# Reshaping a minibinder against endonuclease YncB

The target, endonuclease YncB (thermonuclease family) from Pseudomonadota, or possibly one domain of it: MAVAQYDWSGNAGRMGDEAATPAPIANSRNISGRATVIDGDTLAVAGHRARIRLFGIDAPESSQPCLDGKGRRYDCGGRATASLAQLIGRDGNVVCRTKDVDAYQRLVAECGTAAGVSLNREMVRAGWAIDYVRYSGGRYSVEQRDARIARRGLWAGTFDAPAEWRQRSLK

The starting binder, 85 residues long: DDDDDDLDNELQILIMIITDVLVKVYKLSPDKIREIYRGSRELYPEPYKDMERLLINFVAKRLGKSPKEVYEAYKEQAKEFFKQR

Backbone model:
């Protein structure tokens, strides 16, 4: 059986003809189906109860303020959410390869479209998520550099790293 | 919590500067840079010490360069990085 593939190493092109995959055995790594975007690094896949957390990236939270290039506050969480939805497109189908389960019982995964577009990588390239190096080890560092140099997304203005903002919000 | 957030910021900046070195000084392709960083997460000790040294040594080994050479390139790129901010 071939699932829709996203390509981390150039292995694009597998046929994806799956409905949402049932909860597989512990070694199964693929979940696919129509996605609903929750926020810039979280989505749900039809037919699967667990939320999917995009591995190795960190997007601004829905309540997180950012400043644009003119120093004005804007809804960067909403922009990040919209960016992820745009990457997924009208088809809405994603394929996720799970890597872990986090403390919130979310599946931590690398996800892509049937065309092989990595959602994780492209969210960073668009500048609407950062390379969360604590978990990624720098995997998306080039995409982040591209976004930074081009002043895309968050990099057009000023923002707190989302993890740092979350910690301060707990006060 | 507070220490973890400070380490995350320092690690983020460190990786950004080293990536500038890999792109600008060593002219590596994106795929090679991902290869350089493969497994680096295993270096991140819970006490925040010597991260700069550990990561520079790790990268230098993968580049086939001495740590001193890479560290000097890193220091030059750090100067440029902070000017651009």

The site centres on the target's stretch from Asp131 to Arg148, which the binder meets with its first two helices. All structures and outcomes here are computed rather than measured, with each effect judged by comparing predicted interfaces.

Each round alters the incumbent, the best design so far. Target residues are always identified as such; all others belong to the binder.

## Helix 2 and the target's glycine loop

Round 1. Arg41 in helix 2 rests against target Tyr135, while Glu80 in helix 4 has no stable target contact. What follows from serine in place of Arg41 and lysine in place of Glu80?

Prediction: The variant matches the incumbent in silico and is not kept. Ser41 only grazes the target, suggesting that the arginine's packing is dispensable.

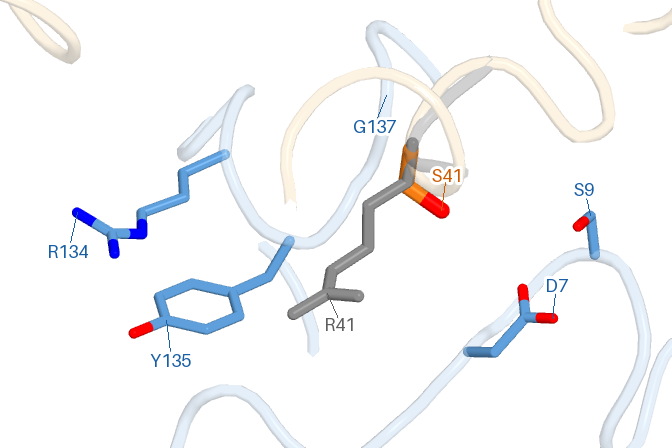
Serine (new, orange) in place of Arg41 (old, gray), with target Arg134, Tyr135 and Gly137 in blue. The close-ups each come from a single predicted structure, whose polar contacts are dashed; the text counts only contacts that most of the models share.

Round 2. Asp4 in helix 1 makes no lasting contact, and Tyr37 in helix 2 lies against target Gly138. How does the design fare with alanine in place of Asp4 and valine in place of Tyr37?

Prediction: It underperforms in silico. Ala4 brushes target Arg134 and Val37 still meets target Gly138, but Pro30, Ser40 and Arg41 lose contacts. The tyrosine ring may help seat helix 2.

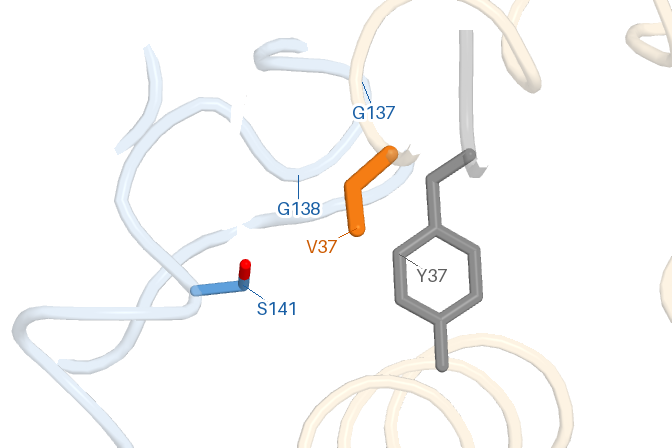
Valine in place of Tyr37, with target Gly137, Gly138 and Ser141.

Round 3. Lys24 in helix 1 just reaches target Arg145. What about arginine in place of Lys24, plus alanine in place of Tyr37 over target Gly138?

Prediction: The pair is predicted to impair binding severely. Ala37 still touches the glycine, but Arg41 and Tyr44 lose packing, and Arg24 sits near target Arg145. Charge repulsion and the missing ring could both contribute.

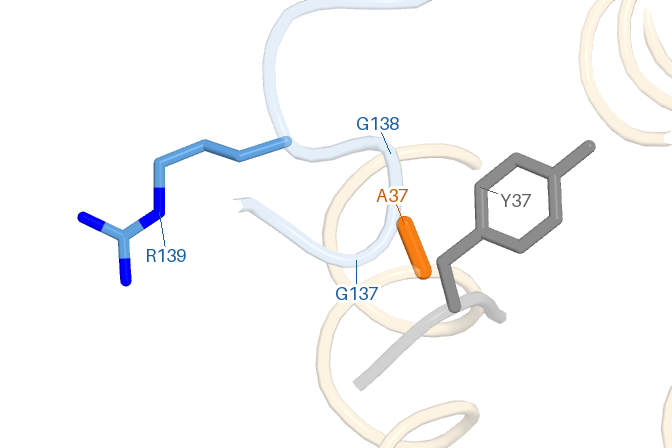
Alanine in place of Tyr37, with target Gly137, Gly138 and Arg139.

## Along both contact helices

Round 4. Met16 in helix 1 leans on target Trp155. What does tryptophan in place of Met16 do?

Prediction: The variant is predicted to bind more weakly. Trp16 keeps the same partner, but the binder shifts, perhaps because a rigid double ring fits less easily than flexible methionine.

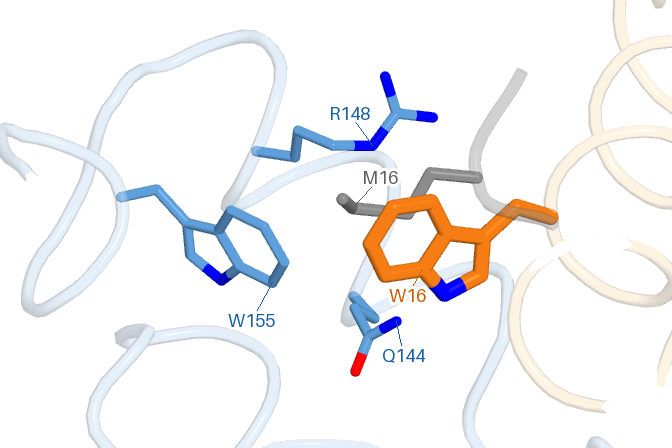
Tryptophan in place of Met16, with target Gln144, Arg148 and Trp155.

Round 5. In helix 2, Pro30 touches target Val142 and Arg41 touches target Tyr135. What comes of phenylalanine in place of Pro30 and tyrosine in place of Arg41?

Prediction: This design underperforms in silico. Phe30 retains the valine contact, Tyr41 only skims the target, and the binder moves, parting Tyr44 from target Gly137. Either new ring might be responsible.

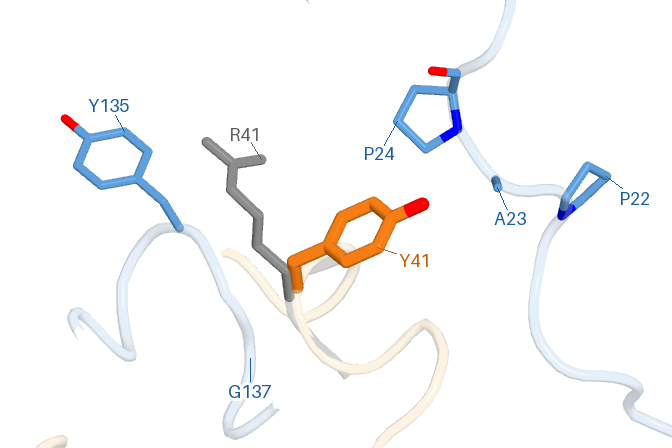
Tyrosine in place of Arg41, with target Pro22, Tyr135 and Gly137.

Round 6. Terminal Asp1 grazes target Gln167, while Asp20 in helix 1 forms salt bridges with target Arg145 and Arg148. What happens with serine in place of Asp1 and tryptophan in place of Asp20?

Prediction: Binding is predicted to be far weaker, and no reliable binding arrangement emerges. Losing the acid that pairs with those arginines is the likelier cause, though it is not tested alone.

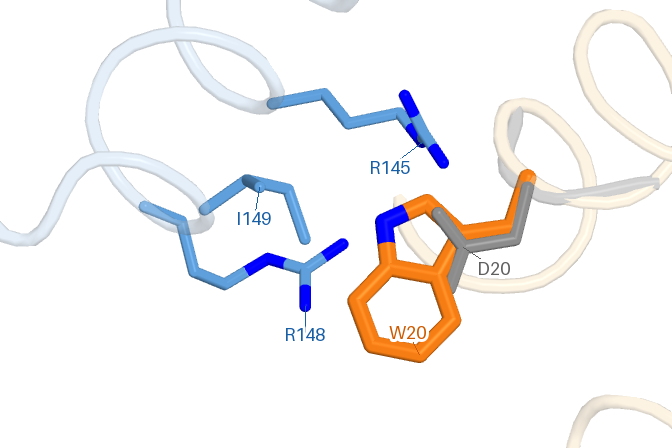
Tryptophan in place of Asp20, overlaid on the earlier pose, with target Arg145 and Arg148.

## Helix 2 and the loop beyond it

Round 7. Ile33 in helix 2 sits against target Val142, and Tyr37 against target Gly138. How do tryptophan in place of Ile33 and leucine in place of Tyr37 fare?

Prediction: The variant underperforms greatly in silico and cannot be placed on the target with confidence. Crowding at position 33, loss of the ring at 37, or both may explain this.

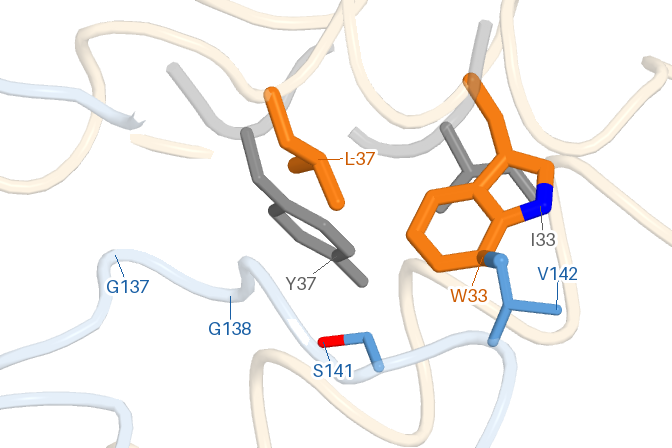
Tryptophan in place of Ile33 and leucine in place of Tyr37, with target Gly138, Ser141 and Val142.

Round 8. Tyr37 covers target Gly138, and the loop residue Tyr44 contacts target Val133, Arg134 and Gly137. What is the effect of glutamine in place of each tyrosine?

Prediction: The replacements are predicted to impair binding. The binder shifts, Gln37 makes only glancing contact, and Gln44 has no stable partner. Flexible amides probably reproduce the rings' packing poorly.

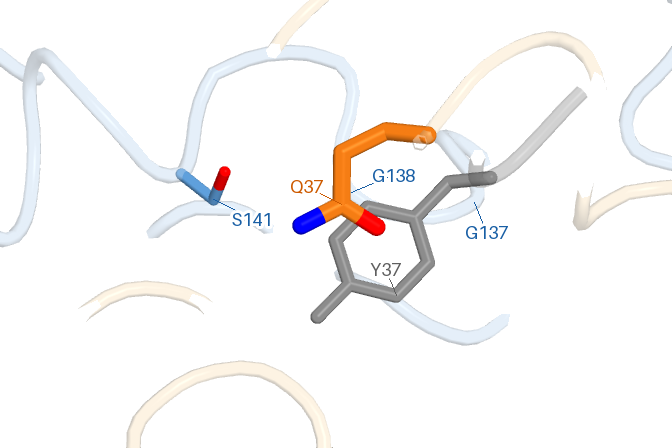
Glutamine in place of Tyr37, with target Gly137, Gly138 and Ser141.

Round 9. Arg41 meets target Tyr135, beside Tyr44's patch of target Val133, Arg134 and Gly137. What about phenylalanine in place of Arg41 and methionine in place of Tyr44?

Prediction: Modelled binding is about unchanged, and the incumbent stays. The binder shifts and Met44 disengages, but Phe41 takes over the vacated patch, which may compensate.

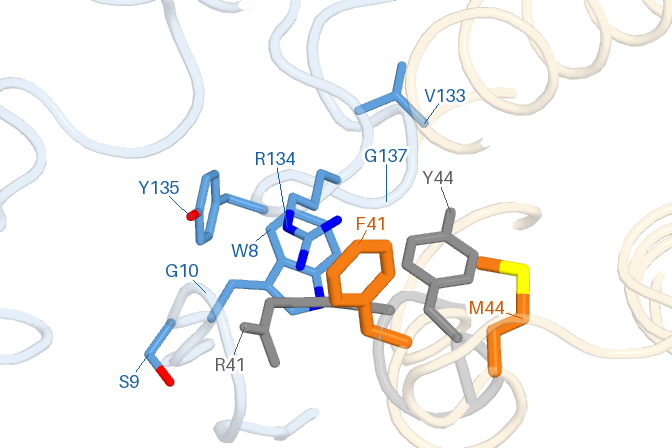
Phenylalanine in place of Arg41 and methionine in place of Tyr44, with target Val133, Arg134 and Gly137.

Round 10. Tyr37 lies over target Gly138. What does glycine in place of Tyr37 do by itself?

Prediction: The design is predicted to bind more weakly. Gly37 holds no steady contact, the binder moves, and Arg41 and Tyr44 lose packing. The ring appears to matter, although glycine may also loosen the helix.

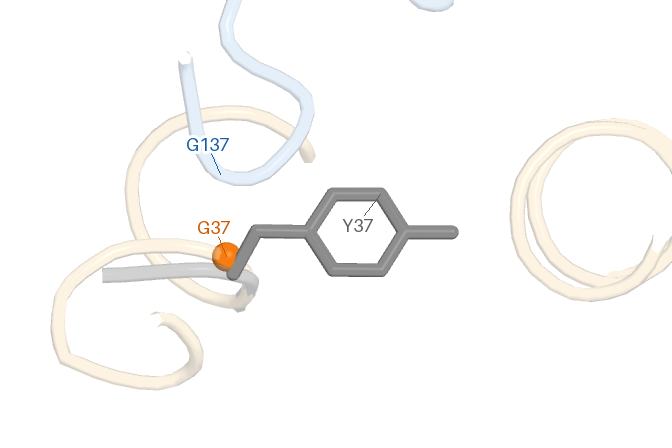
Glycine in place of Tyr37, with target Gly137.

Round 11. Arg41 rests on target Tyr135, whereas the loop residue Tyr48 has no regular target partner. What results from histidine in place of Arg41 and serine in place of Tyr48?

Prediction: The variant outperforms the incumbent in silico, and both replacements carry forward. His41 only brushes the target and Ser48 stays unengaged. Leu11 gains packing with target Arg134, while Tyr44 loses it there and at target Gly137. These contacts do not readily explain the gain.

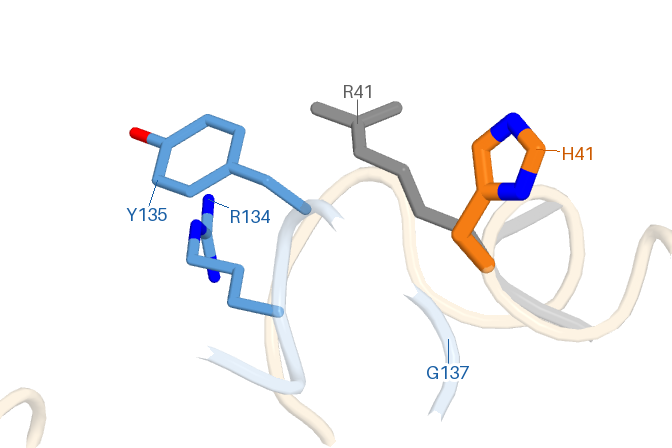
Histidine in place of Arg41, with target Arg134, Tyr135 and Gly137.

Round 12. Asp5 in helix 1 now grazes target Gln167, and Tyr37 still covers target Gly138. What follows from alanine in place of Asp5 and histidine in place of Tyr37?

Prediction: The pair is predicted to improve binding and joins the incumbent. Ala5 settles against target Gln167, His37 against target Gly138, and Lys24 against target Arg145. His41 gains packing with target Gly137 and a hydrogen bond to the backbone of target Arg134, while Thr19 and Ser40 lose hydrogen bonds. A smaller ring may seat helix 2 better, but neither replacement can take sole credit.

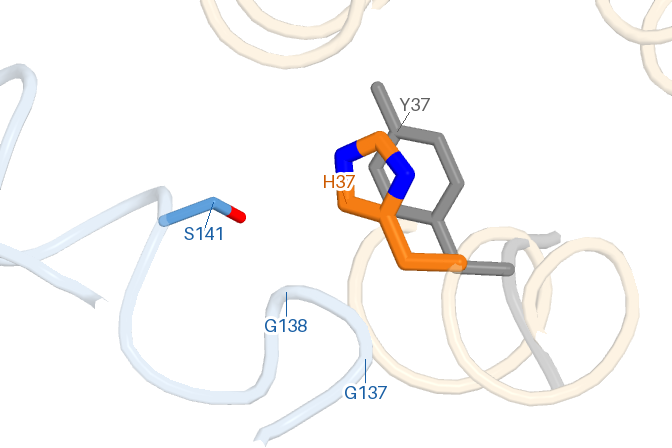
Histidine in place of Tyr37, with target Gly137, Gly138 and Ser141.

## Helix 1 beside target Val133

Round 13. Leu11 in helix 1 presses against target Val133. How does arginine in place of Leu11 fare?

Prediction: The design is predicted to bind more tightly and becomes the incumbent. Arg11 keeps the valine contact, presumably through its hydrocarbon stem, despite the nearby positive charge of target Arg134. Thr19 regains its hydrogen bond to target Ser141, while Arg34, His41 and Tyr44 lose contacts. The contacts offer no clear cause.

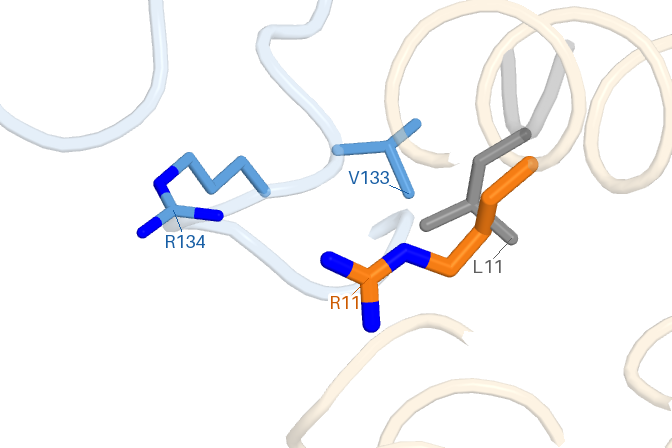
Arginine in place of Leu11, with target Val133 and Arg134.

Round 14. Arg11 touches target Val133 near target Arg134, and Val21 in the same helix has no stable target contact. What happens with leucine in place of Arg11 and isoleucine in place of Val21?

Prediction: The variant underperforms in silico. Leu11 meets target Val133, Ile21 stays unengaged, and His41 and Tyr44 recover contacts. Although Ile21 could contribute, the result agrees with a preference for arginine at 11, and added contacts evidently need not improve a design.

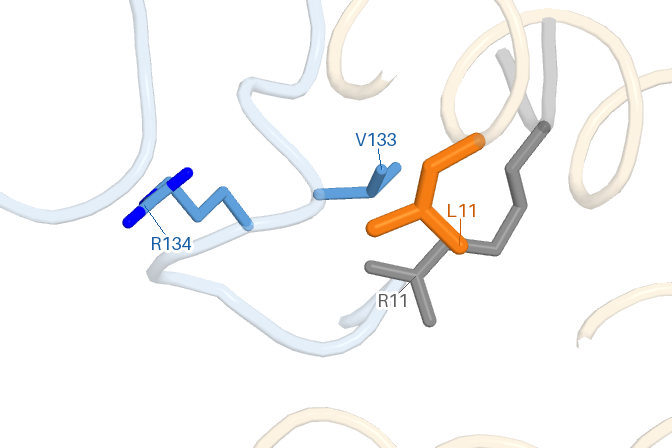
Leucine in place of Arg11, with target Val133 and Arg134.

## Around target Ser141

Round 15. In the incumbent, His37 lies on target Gly138 and hydrogen-bonds to target Ser141. What does threonine in place of His37 do?

Prediction: It is predicted to impair binding greatly. Thr37 bonds to the backbone of target Gly137 instead, and new contacts from Arg34, Ser40 and His41 fail to compensate. A short, branched side chain probably cannot supply histidine's flat face and polar reach.

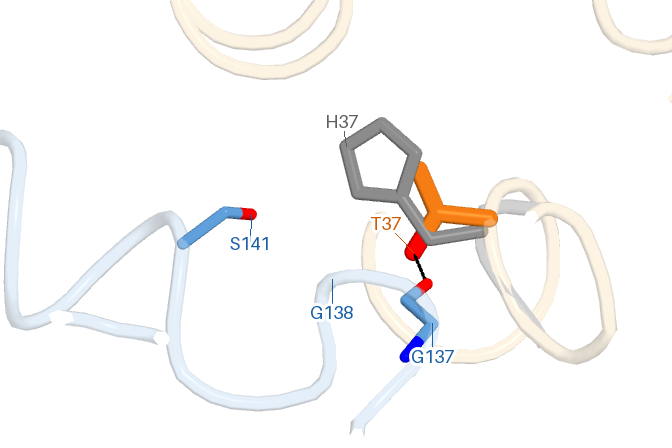
Threonine in place of His37, with target Gly137, Gly138 and Ser141.

Round 16. Thr19 in helix 1 nestles against target Ser141 and hydrogen-bonds to it, while His41 contacts target Gly137. What comes of tryptophan in place of Thr19 and threonine in place of His41?

Prediction: The design is predicted to bind far more weakly, with no dependable placement on the target. Tryptophan may overfill a snug polar site, though the replacement at 41 could share the blame.

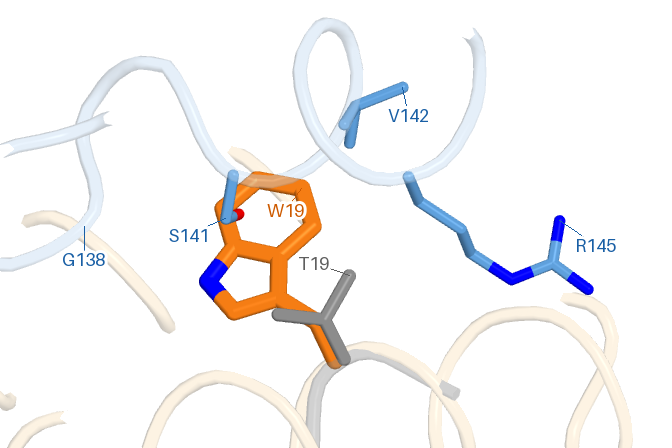
Tryptophan in place of Thr19, overlaid on the earlier pose, with target Ser141, Val142 and Arg145.

## The whole interface

The best design comes from round 13 and greatly outperforms the start in silico. It carries Ala5, Arg11, His37, His41 and Ser48.

Its sequence: DDDDADLDNERQILIMIITDVLVKVYKLSPDKIREIHRGSHELYPEPSKDMERLLINFVAKRLGKSPKEVYEAYKEQAKEFFKQR

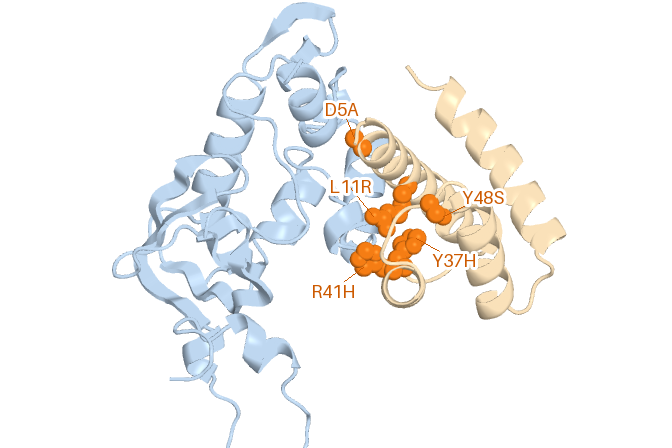
The final complex, with the target pale blue, the binder pale orange and side chains that differ from the start as orange spheres.

On helix 2, the predictions favor a flat ring at 37, where target Gly138 has no side chain to shield its backbone. Histidine appears especially suitable because it can also bond to target Ser141. Pro30 and Ile33 provide compact nonpolar cover for target Val142, and Arg34, never varied, pairs with target Glu143. Position 41 seems more tolerant, with histidine against target Gly137 in the best design.

On helix 1, they favor arginine over leucine at 11 and methionine over tryptophan at 16. Paired replacements also suggest keeping a small hydrogen-bonding residue at 19 and an acid at 20, opposite target Arg145 and Arg148. Asp8's salt bridge to target Arg134 and Gln12's bonds to the backbone of target Asp131 and Val133 persist, though neither residue is tested.

The predictions argue against giving up the ring at 37 and against bulky aromatics at 16, 19, 20, 30 or 33, although among those five only position 16 is tested alone.